# Changing a minibinder against an Enterococcus disulfide isomerase

The target was the bifunctional disulfide isomerase/thiol-disulfide oxidase from Enterococcus.

Target sequence: MDRSIIKAEKINTVTGILYGNMNAQKKMAEFINVACPYCRQWFNESYDLLENAVKKGQVQRVIKLFDKEKASLQRGNVMHHHITITNGEKALAEIKKIFDSQDEWKNLSLTEVASYATNELGLSLQKDSQIFQKIIDEANEAIIRFVPTIILNGNIFDESIQEAELLSYIKE

Starting binder sequence: QESPEEREKREKKERKRRTREKFVIALELYFIALALEQEANGSKDTTALRKVEAAIMAVAAKADNDVR

Backbone model:
Amino acid sequence: MDRSIIKAEKINTVTGILYGNMNAQKKMAEFINVACPYCRQWFNESYDLLENAVKKGQVQRVIKLFDKEKASLQRGNVMHHHITITNGEKALAEIKKIFDSQDEWKNLSLTEVASYATNELGLSLQKDSQIFQKIIDEANEAIIRFVPTIILNGNIFDESIQEAELLSYIKE
Amino acid sequence: QESPEEREKREKKERKRRTREKFVIALELYFIALALEQEANGSKDTTALRKVEAAIMAVAAKADNDVR
Repeated sequence: MDRSIIKAEKINTVTGILYGNMNAQKKMAEFINVACPYCRQWFNESYDLLENAVKKGQVQRVIKLFDKEKASLQRGNVMHHHITITNGEKALAEIKKIFDSQDEWKNLSLTEVASYATNELGLSLQKDSQIFQKIIDEANEAIIRFVPTIILNGNIFDESIQEAELLSYIKE
Repeated sequence: QESPEEREKREKKERKRRTREKFVIALELYFIALALEQEANGSKDTTALRKVEAAIMAVAAKADNDVR
């Protein structure tokens, strides 16, 4: 990932799904799309480490569901709008269900994905979609071109980060 | 005066901007149509949804491959 083009100063830590204590020592911004296999890798590989850090008040996750233009990610855009964005614990559980079932819905039509979200995952279409436009605008202003892109305490990385390096950024 | 290279970069940037605008509009229309279908007590006619879905996929086909 070419990190040199990213304008980290354009990235806020209030727009997104807020998971963890508002007074956490650090806030981590995560631009993800739930149709992306590398976002699934990031979510799964970091899950236990981040749950522990959140519980200790070391980090608050700010998960930014990024509606993307790419054809292979359109199904993720549909899923994003079925996630409860106002409750971080509920949202994280819903995202986990979505990632765990990714292989079941990733090749469906968009309308079939909407049905899968409702009928198989028990999710509900969210009426307020303003947050998704704000995330798109933020990503474009910051020149975030890739998912996943994670920003923690000035460090920019993706799913390839090693566990020891992630832990060191949490403890800085 | 703009060089041929500068003009091509500007035109590419403008095309990306227009594609993004079309994408945002098409996606908004899709969720409006989906909400209306649900409000009509699960109407079996998905014609409008599938038309907007086709529009989204057409816009997406023009998107930059650089979108991991």

All structures and shifts in binding described here were computed, not measured.

## Y30H+A35S+A63G

Predicted binding was much weaker than for the starting design, the first baseline. There, binder Y30 lay against target L110 and hydrogen-bonded to the L110 and T111 backbone and the T111 side chain. Binder A35 grazed target L125, and binder A63 met target E69. The variant could not be placed reliably on the target, perhaps because histidine cannot reach as far as the tyrosine hydroxyl, or because glycine destabilizes helices.

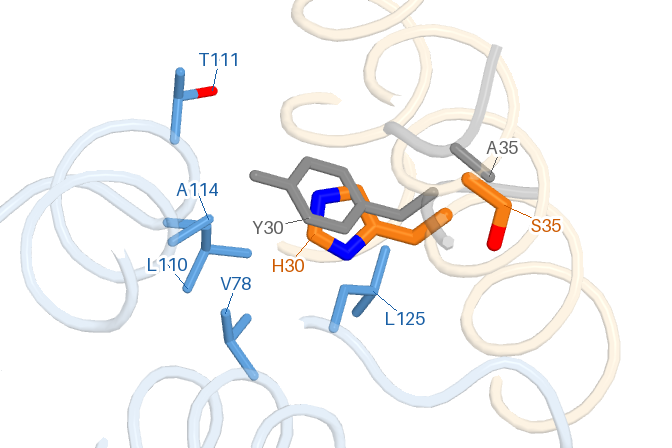
Binder changes Y30H and A35S, with old side chains in gray, new ones in orange, and target V78, L110, T111, A114 and L125 in blue. In every panel, a dashed line is a polar contact in that particular model; the text follows the consensus of the predictions, so the two can differ.

## A35I+E53Y

This pair ranked far lower, with no dependable binding position. In the baseline, binder E53 touched target S109 and L110 and shared Y30's hydrogen-bond partners. A carboxylate suits backbone NH groups, and a bulky, neutral tyrosine may have been a poor substitute. Crowding by the binder's new I35 near target L125 was also possible.

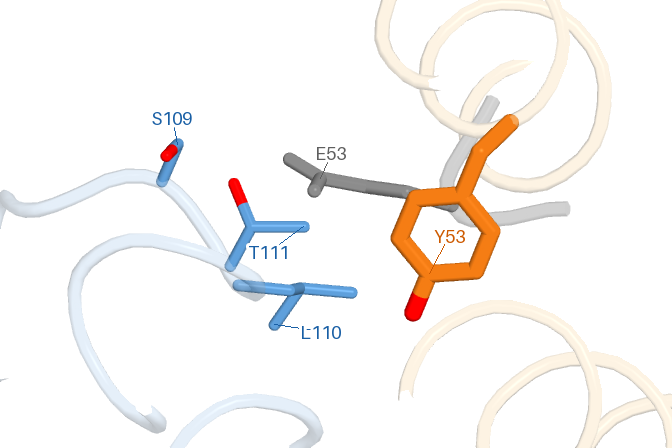
Binder change E53Y beside target S109, L110 and T111.

## E53D+A60Y+A63N

The variant ranked far below the baseline, and its placement was uncertain. Aspartate kept the charge of binder E53 but shortened its reach toward target L110 and T111. Binder A60 had nestled against target A71 and Q74, where tyrosine may not have fitted, while A63N enlarged a residue facing target E69.

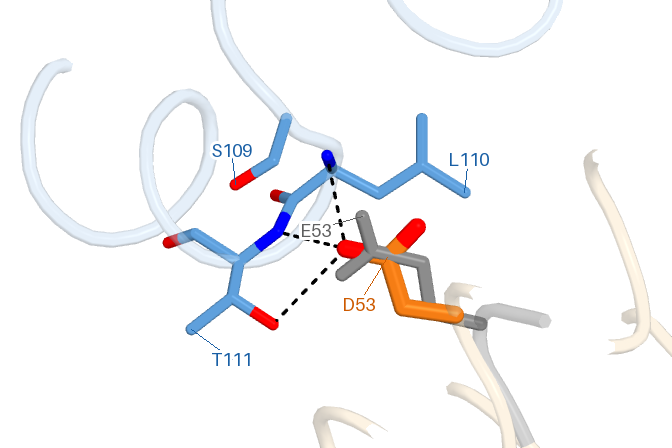
Binder change E53D with target S109, L110 and T111.

## Y30H+F31M

Modelled binding weakened sharply, and no convincing complex emerged. Besides losing the Y30 hydroxyl, the binder exchanged the F31 ring, which had rested on target V78, H81 and L125, for a flexible methionine. The recurrence of Y30H cast suspicion on it without isolating it.

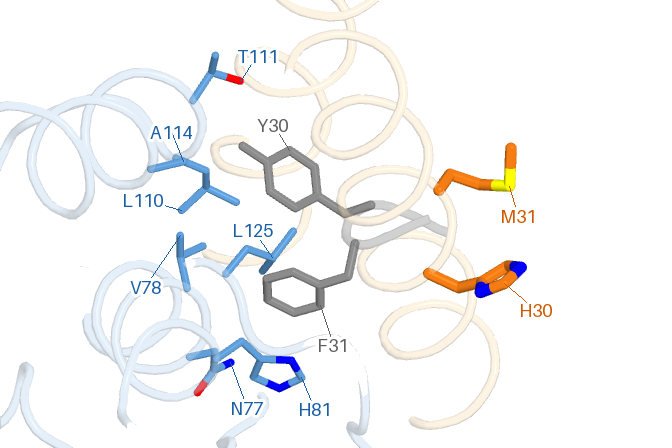
Y30H and F31M laid onto the baseline pose, near target V78, H81, L110, T111 and L125.

## F31L+I56T+R68D

Predicted binding was essentially unchanged, so the baseline stayed. Binder L31 kept only target H81, and binder T56 kept target L110 but lost Q74. R68D removed the binder's terminal contacts with target Y38, F146 and V147, along with a salt bridge to E159. Binder L49 gained target T111, while binder R20 and E53 shed some contacts. Tolerating all this suggested that the terminal arginine was dispensable.

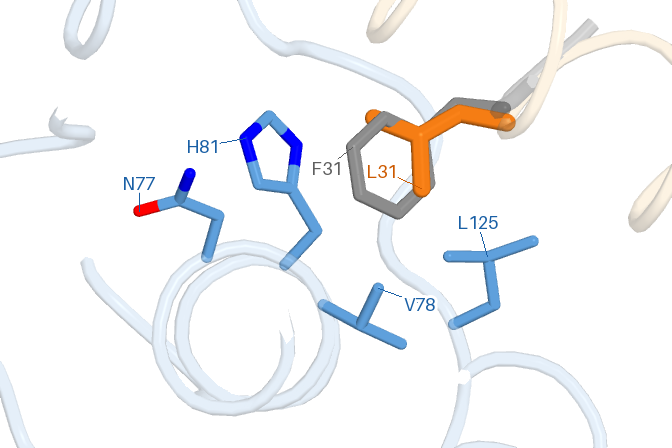
Binder change F31L among target N77, V78, H81 and L125.

## F23N+Y30H

These changes ranked much lower, leaving no trustworthy pose. Binder F23 had covered target D67, K68, E69 and Q74, and asparagine offered less surface. However, Y30H again removed the hydroxyl near target L110 and T111, so the result said little about position 23.

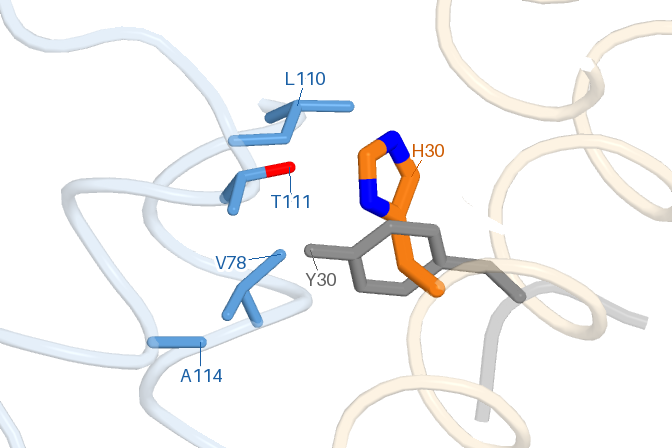
Binder change Y30H near target V78, L110, T111 and A114.

## F23Y+L34S+D66I

Binding was predicted to be far weaker, and the new contacts could not be established. Binder L34 had made hydrophobic contact with target A114 and L125, which a small, polar serine would struggle to replace. F23Y added a hydroxyl near the target's D67–E69 loop, and D66I altered a contact with target F146. Any of them could have contributed.

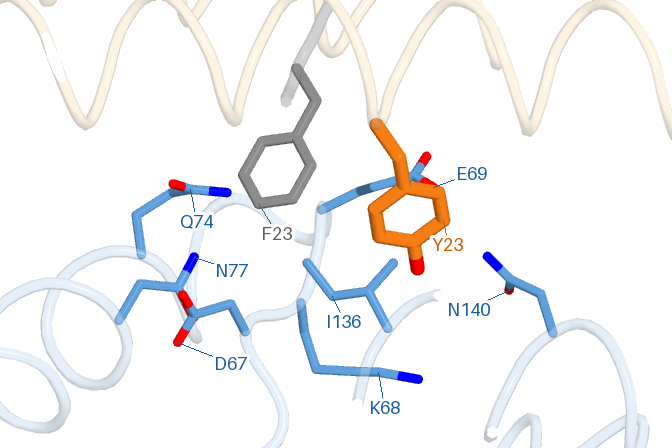
F23Y laid onto the baseline pose, near target D67, K68, E69 and Q74.

## R50K+E53G+A60G

The variant ranked lower. Binder G53 lost the glutamate's hydrogen bonds and only brushed target L110, and binder Y30 lost its bond to the target T111 side chain. Binder position 50 remained peripheral. Binder G60 traded side-chain packing for a backbone hydrogen bond with target A71, and further bonds formed to target S72 and Q74, but these apparently did not offset the losses.

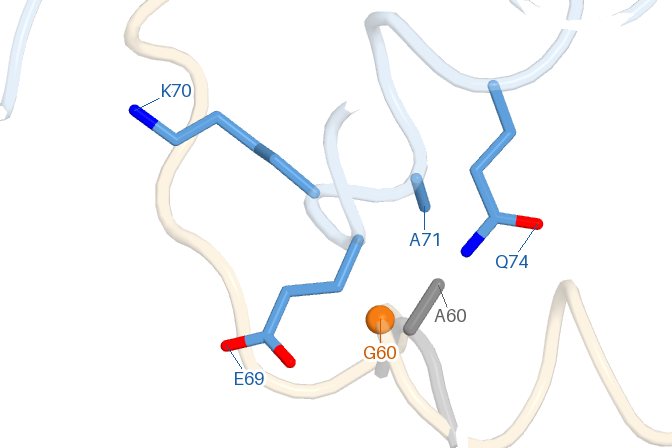
Binder change A60G beside target E69, K70, A71 and Q74.

## L27A+E53V+V67Q

Computed binding was much weaker, with no reliable arrangement of the two proteins. Alanine trimmed binder L27, which had reached target D67 and N77, and valine could not supply the side-chain hydrogen bonds of binder E53. Binder V67 had scarcely met target K70, making it the less likely cause.

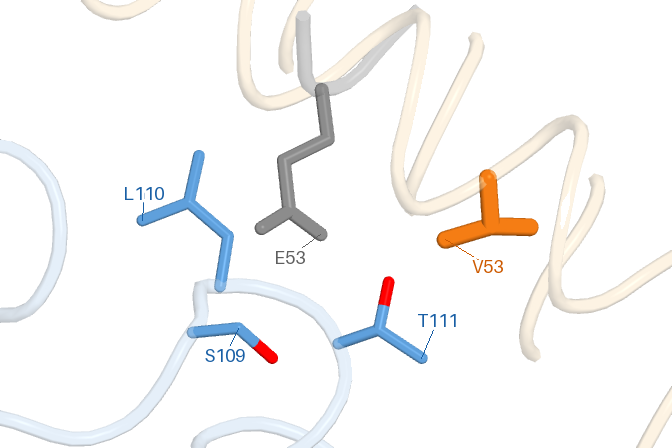
E53V laid onto the baseline pose, with target S109, L110 and T111.

## L34A+D66R

This variant fell far down the ranking and could not be positioned with confidence. Like serine, alanine at binder position 34 was probably too short to bridge target A114 and L125. Yet binder D66, next to target F146, changed in both variants, so the two positions could not be separated.

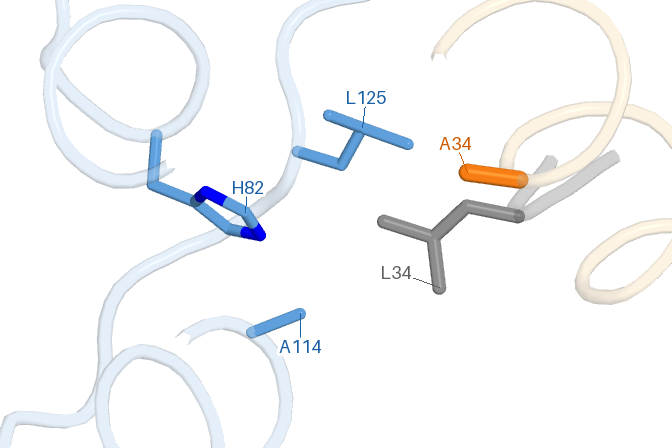
Binder change L34A near target H82, A114 and L125.

## E53D+M57L

Predicted binding became far weaker, and the pose was unresolved. Both changes preserved chemistry but altered shape. Aspartate may have fallen short of target L110 and T111, while branched leucine may have fitted poorly where binder M57 had lain along target A71 and Q74.

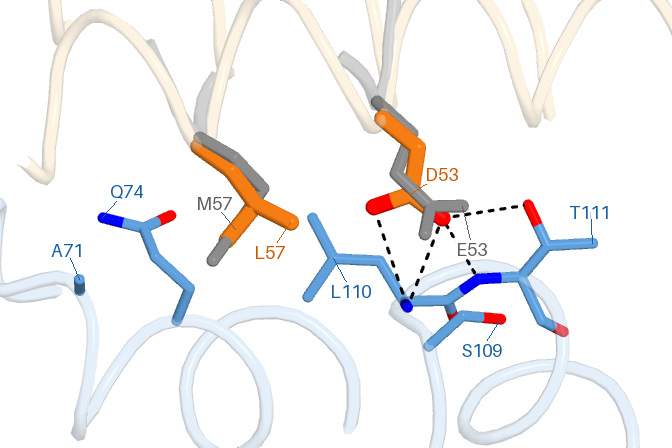
Binder changes E53D and M57L with target A71, Q74, S109, L110 and T111.

## V24Q+A40N

The pair ranked higher and became the baseline. Binder V24 had simply touched target Q133. The longer, polar glutamine kept that contact, added a hydrogen bond to it and reached target I136, although binder E53 lost touch with target S109. Binder position 40 had no lasting target contact before or after, so V24Q was the likelier source of the gain.

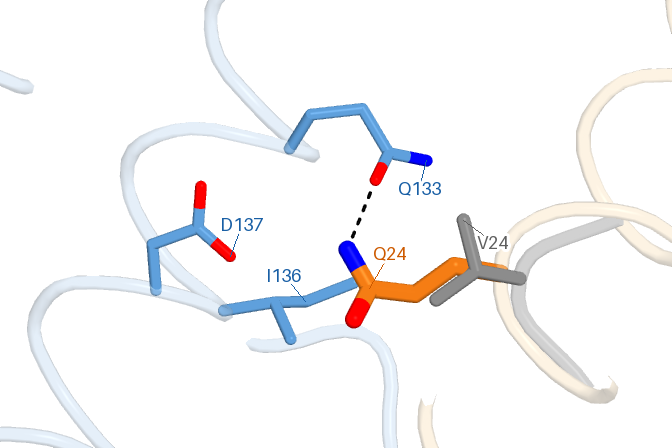
Binder change V24Q beside target Q133, I136 and D137.

## K22A+F23S

Predicted binding was stronger, and both changes were carried forward. Binder F23 had lain across target D67, K68 and E69, whereas serine met only E69. Binder position 22 stayed off the interface, and binder E53 and R68 lost contacts, including the salt bridge from R68 to target E159. The contacts did not explain the gain, though a small polar residue may suit this charged loop better than an aromatic ring.

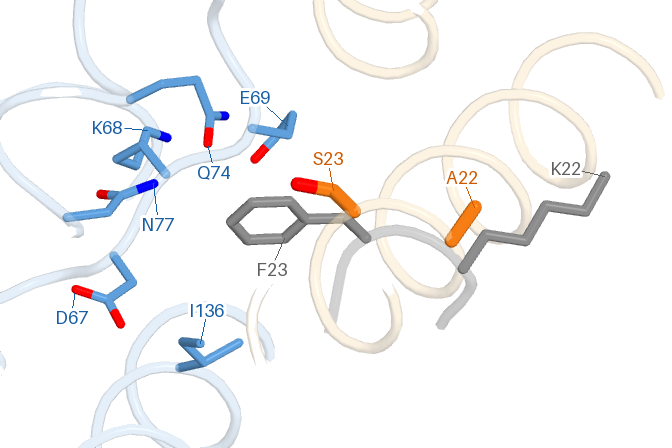
Binder changes F23S and K22A, with target D67, K68, E69 and Q74.

## T19I+F31L+N41G

This variant ranked higher and replaced the baseline. Binder L31 again kept target H81 while giving up V78 and L125. Binder Y30 now reached target V78, and binder E53 regained its hydrogen bond to the target L110 backbone. Leucine may have let its neighbours settle, but it had brought no net gain in F31L+I56T+R68D. Binder positions 19 and 41, though lacking stable target contacts, could have helped indirectly.

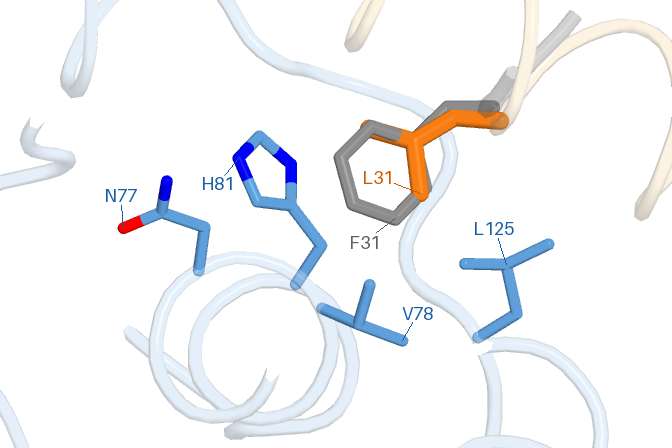
Binder change F31L with target N77, V78, H81 and L125.

## R20H+L34M

Modelled binding was much weaker, and the baseline was retained. Binder R20 had spanned target E69 and N140; histidine hydrogen-bonded to E69 but no longer reached N140. Binder Q24 also lost target I136. Binder M34 kept leucine's partners, target A114 and L125, and contacts were gained elsewhere. Shorter reach at position 20 or methionine's flexibility may have mattered, but the contacts hardly explained so large a drop.

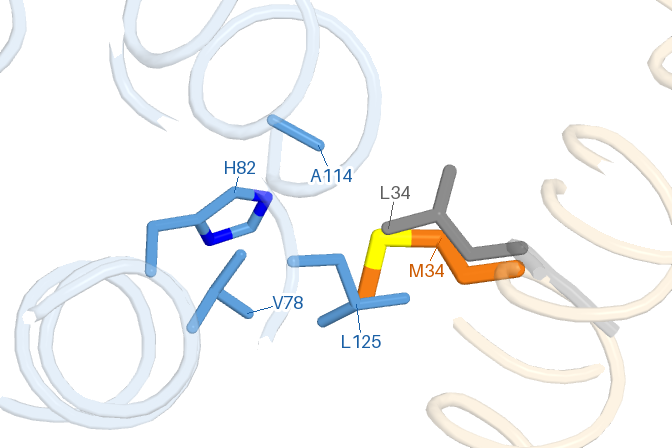
Binder change L34M among target V78, H82, A114 and L125.

## Q24G+L27Q

These changes ranked far lower, and the binder shifted on the target. Glycine gave up the hydrogen bond to target Q133 and the contact with I136, while binder Q27 lost leucine's hold on target D67 and N77. Binder S23 moved toward target A71 and Q74, and binder Y30 lost its bond to the target L110 backbone. Together, binder Q24 and L27 seemed to keep the first helix in register.

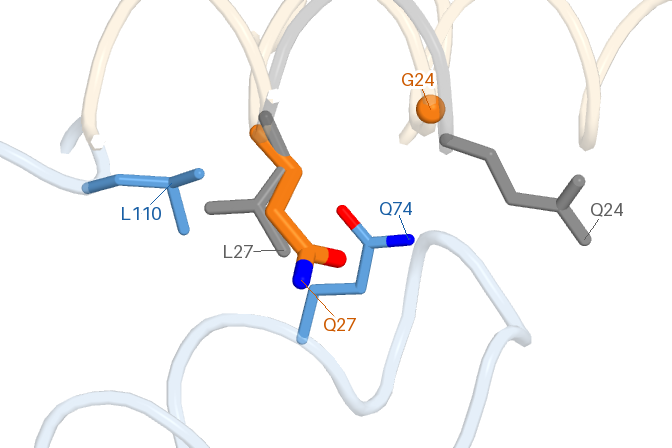
L27Q and Q24G near target Q74 and L110, with the old binder laid onto the new pose.

## S23E+K51E+A54K

Much weaker binding was predicted. Binder E23 kept serine's contact with target E69 and added a hydrogen bond to target Q74, but it brought two negative side chains together, a plausible penalty. Hydrogen bonds from binder Q24 to target Q133 and from binder D64 to the target A71 backbone disappeared. Binder positions 51 and 54 made no persistent target contact, although their altered charges could have contributed.

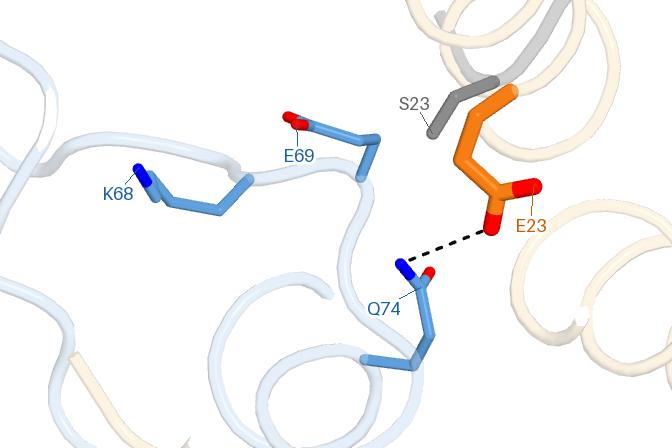
Binder change S23E beside target K68, E69 and Q74.

## T19I+K22A+F23S+V24Q+F31L+A40N+N41G

The best design combined these retained changes. It ranked far higher than the start and had a confidently predicted interface.

Final binder sequence: QESPEEREKREKKERKRRIREASQIALELYLIALALEQENGGSKDTTALRKVEAAIMAVAAKADNDVR

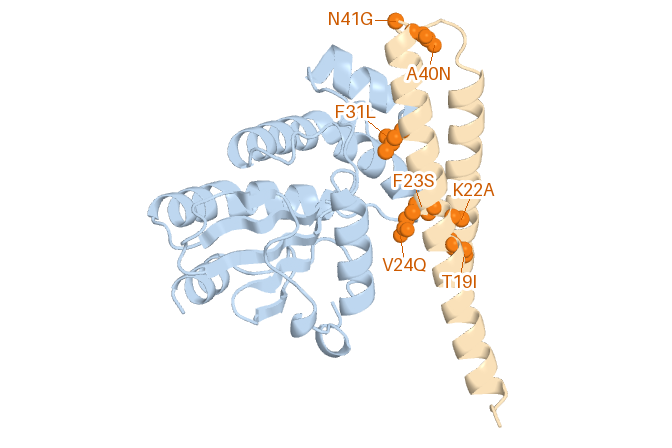
The final complex, with the target in pale blue, the binder in pale orange and side chains that differ from the start as orange spheres.

## What this target wants from a binder

Because changes always came in groups, preferences at single positions remain inferences. The predictions favored tyrosine at binder position 30 and glutamate at 53, both hydrogen-bonding to target L110 and T111; every variant that replaced either ranked lower. Around them, they favored leucines at binder position 27 against target D67 and N77, at 34 against target A114 and L125, and, less decisively, at 31 against target H81.

Further along the first helix, the preferred binder had a long R20 reaching target E69 and N140, a small, neutral S23 beside target E69, and Q24 hydrogen-bonding to target Q133. On the second helix, binder I56, M57, A60, A63 and D64 covered target L110, Q74, A71 and E69, mostly through nonpolar packing.

The predictions argued against shortening the binder's hydrogen-bonding side chains, making its positions 27 or 34 small or polar, and placing negative charge beside target E69. Extra contacts alone did not guarantee stronger predicted binding.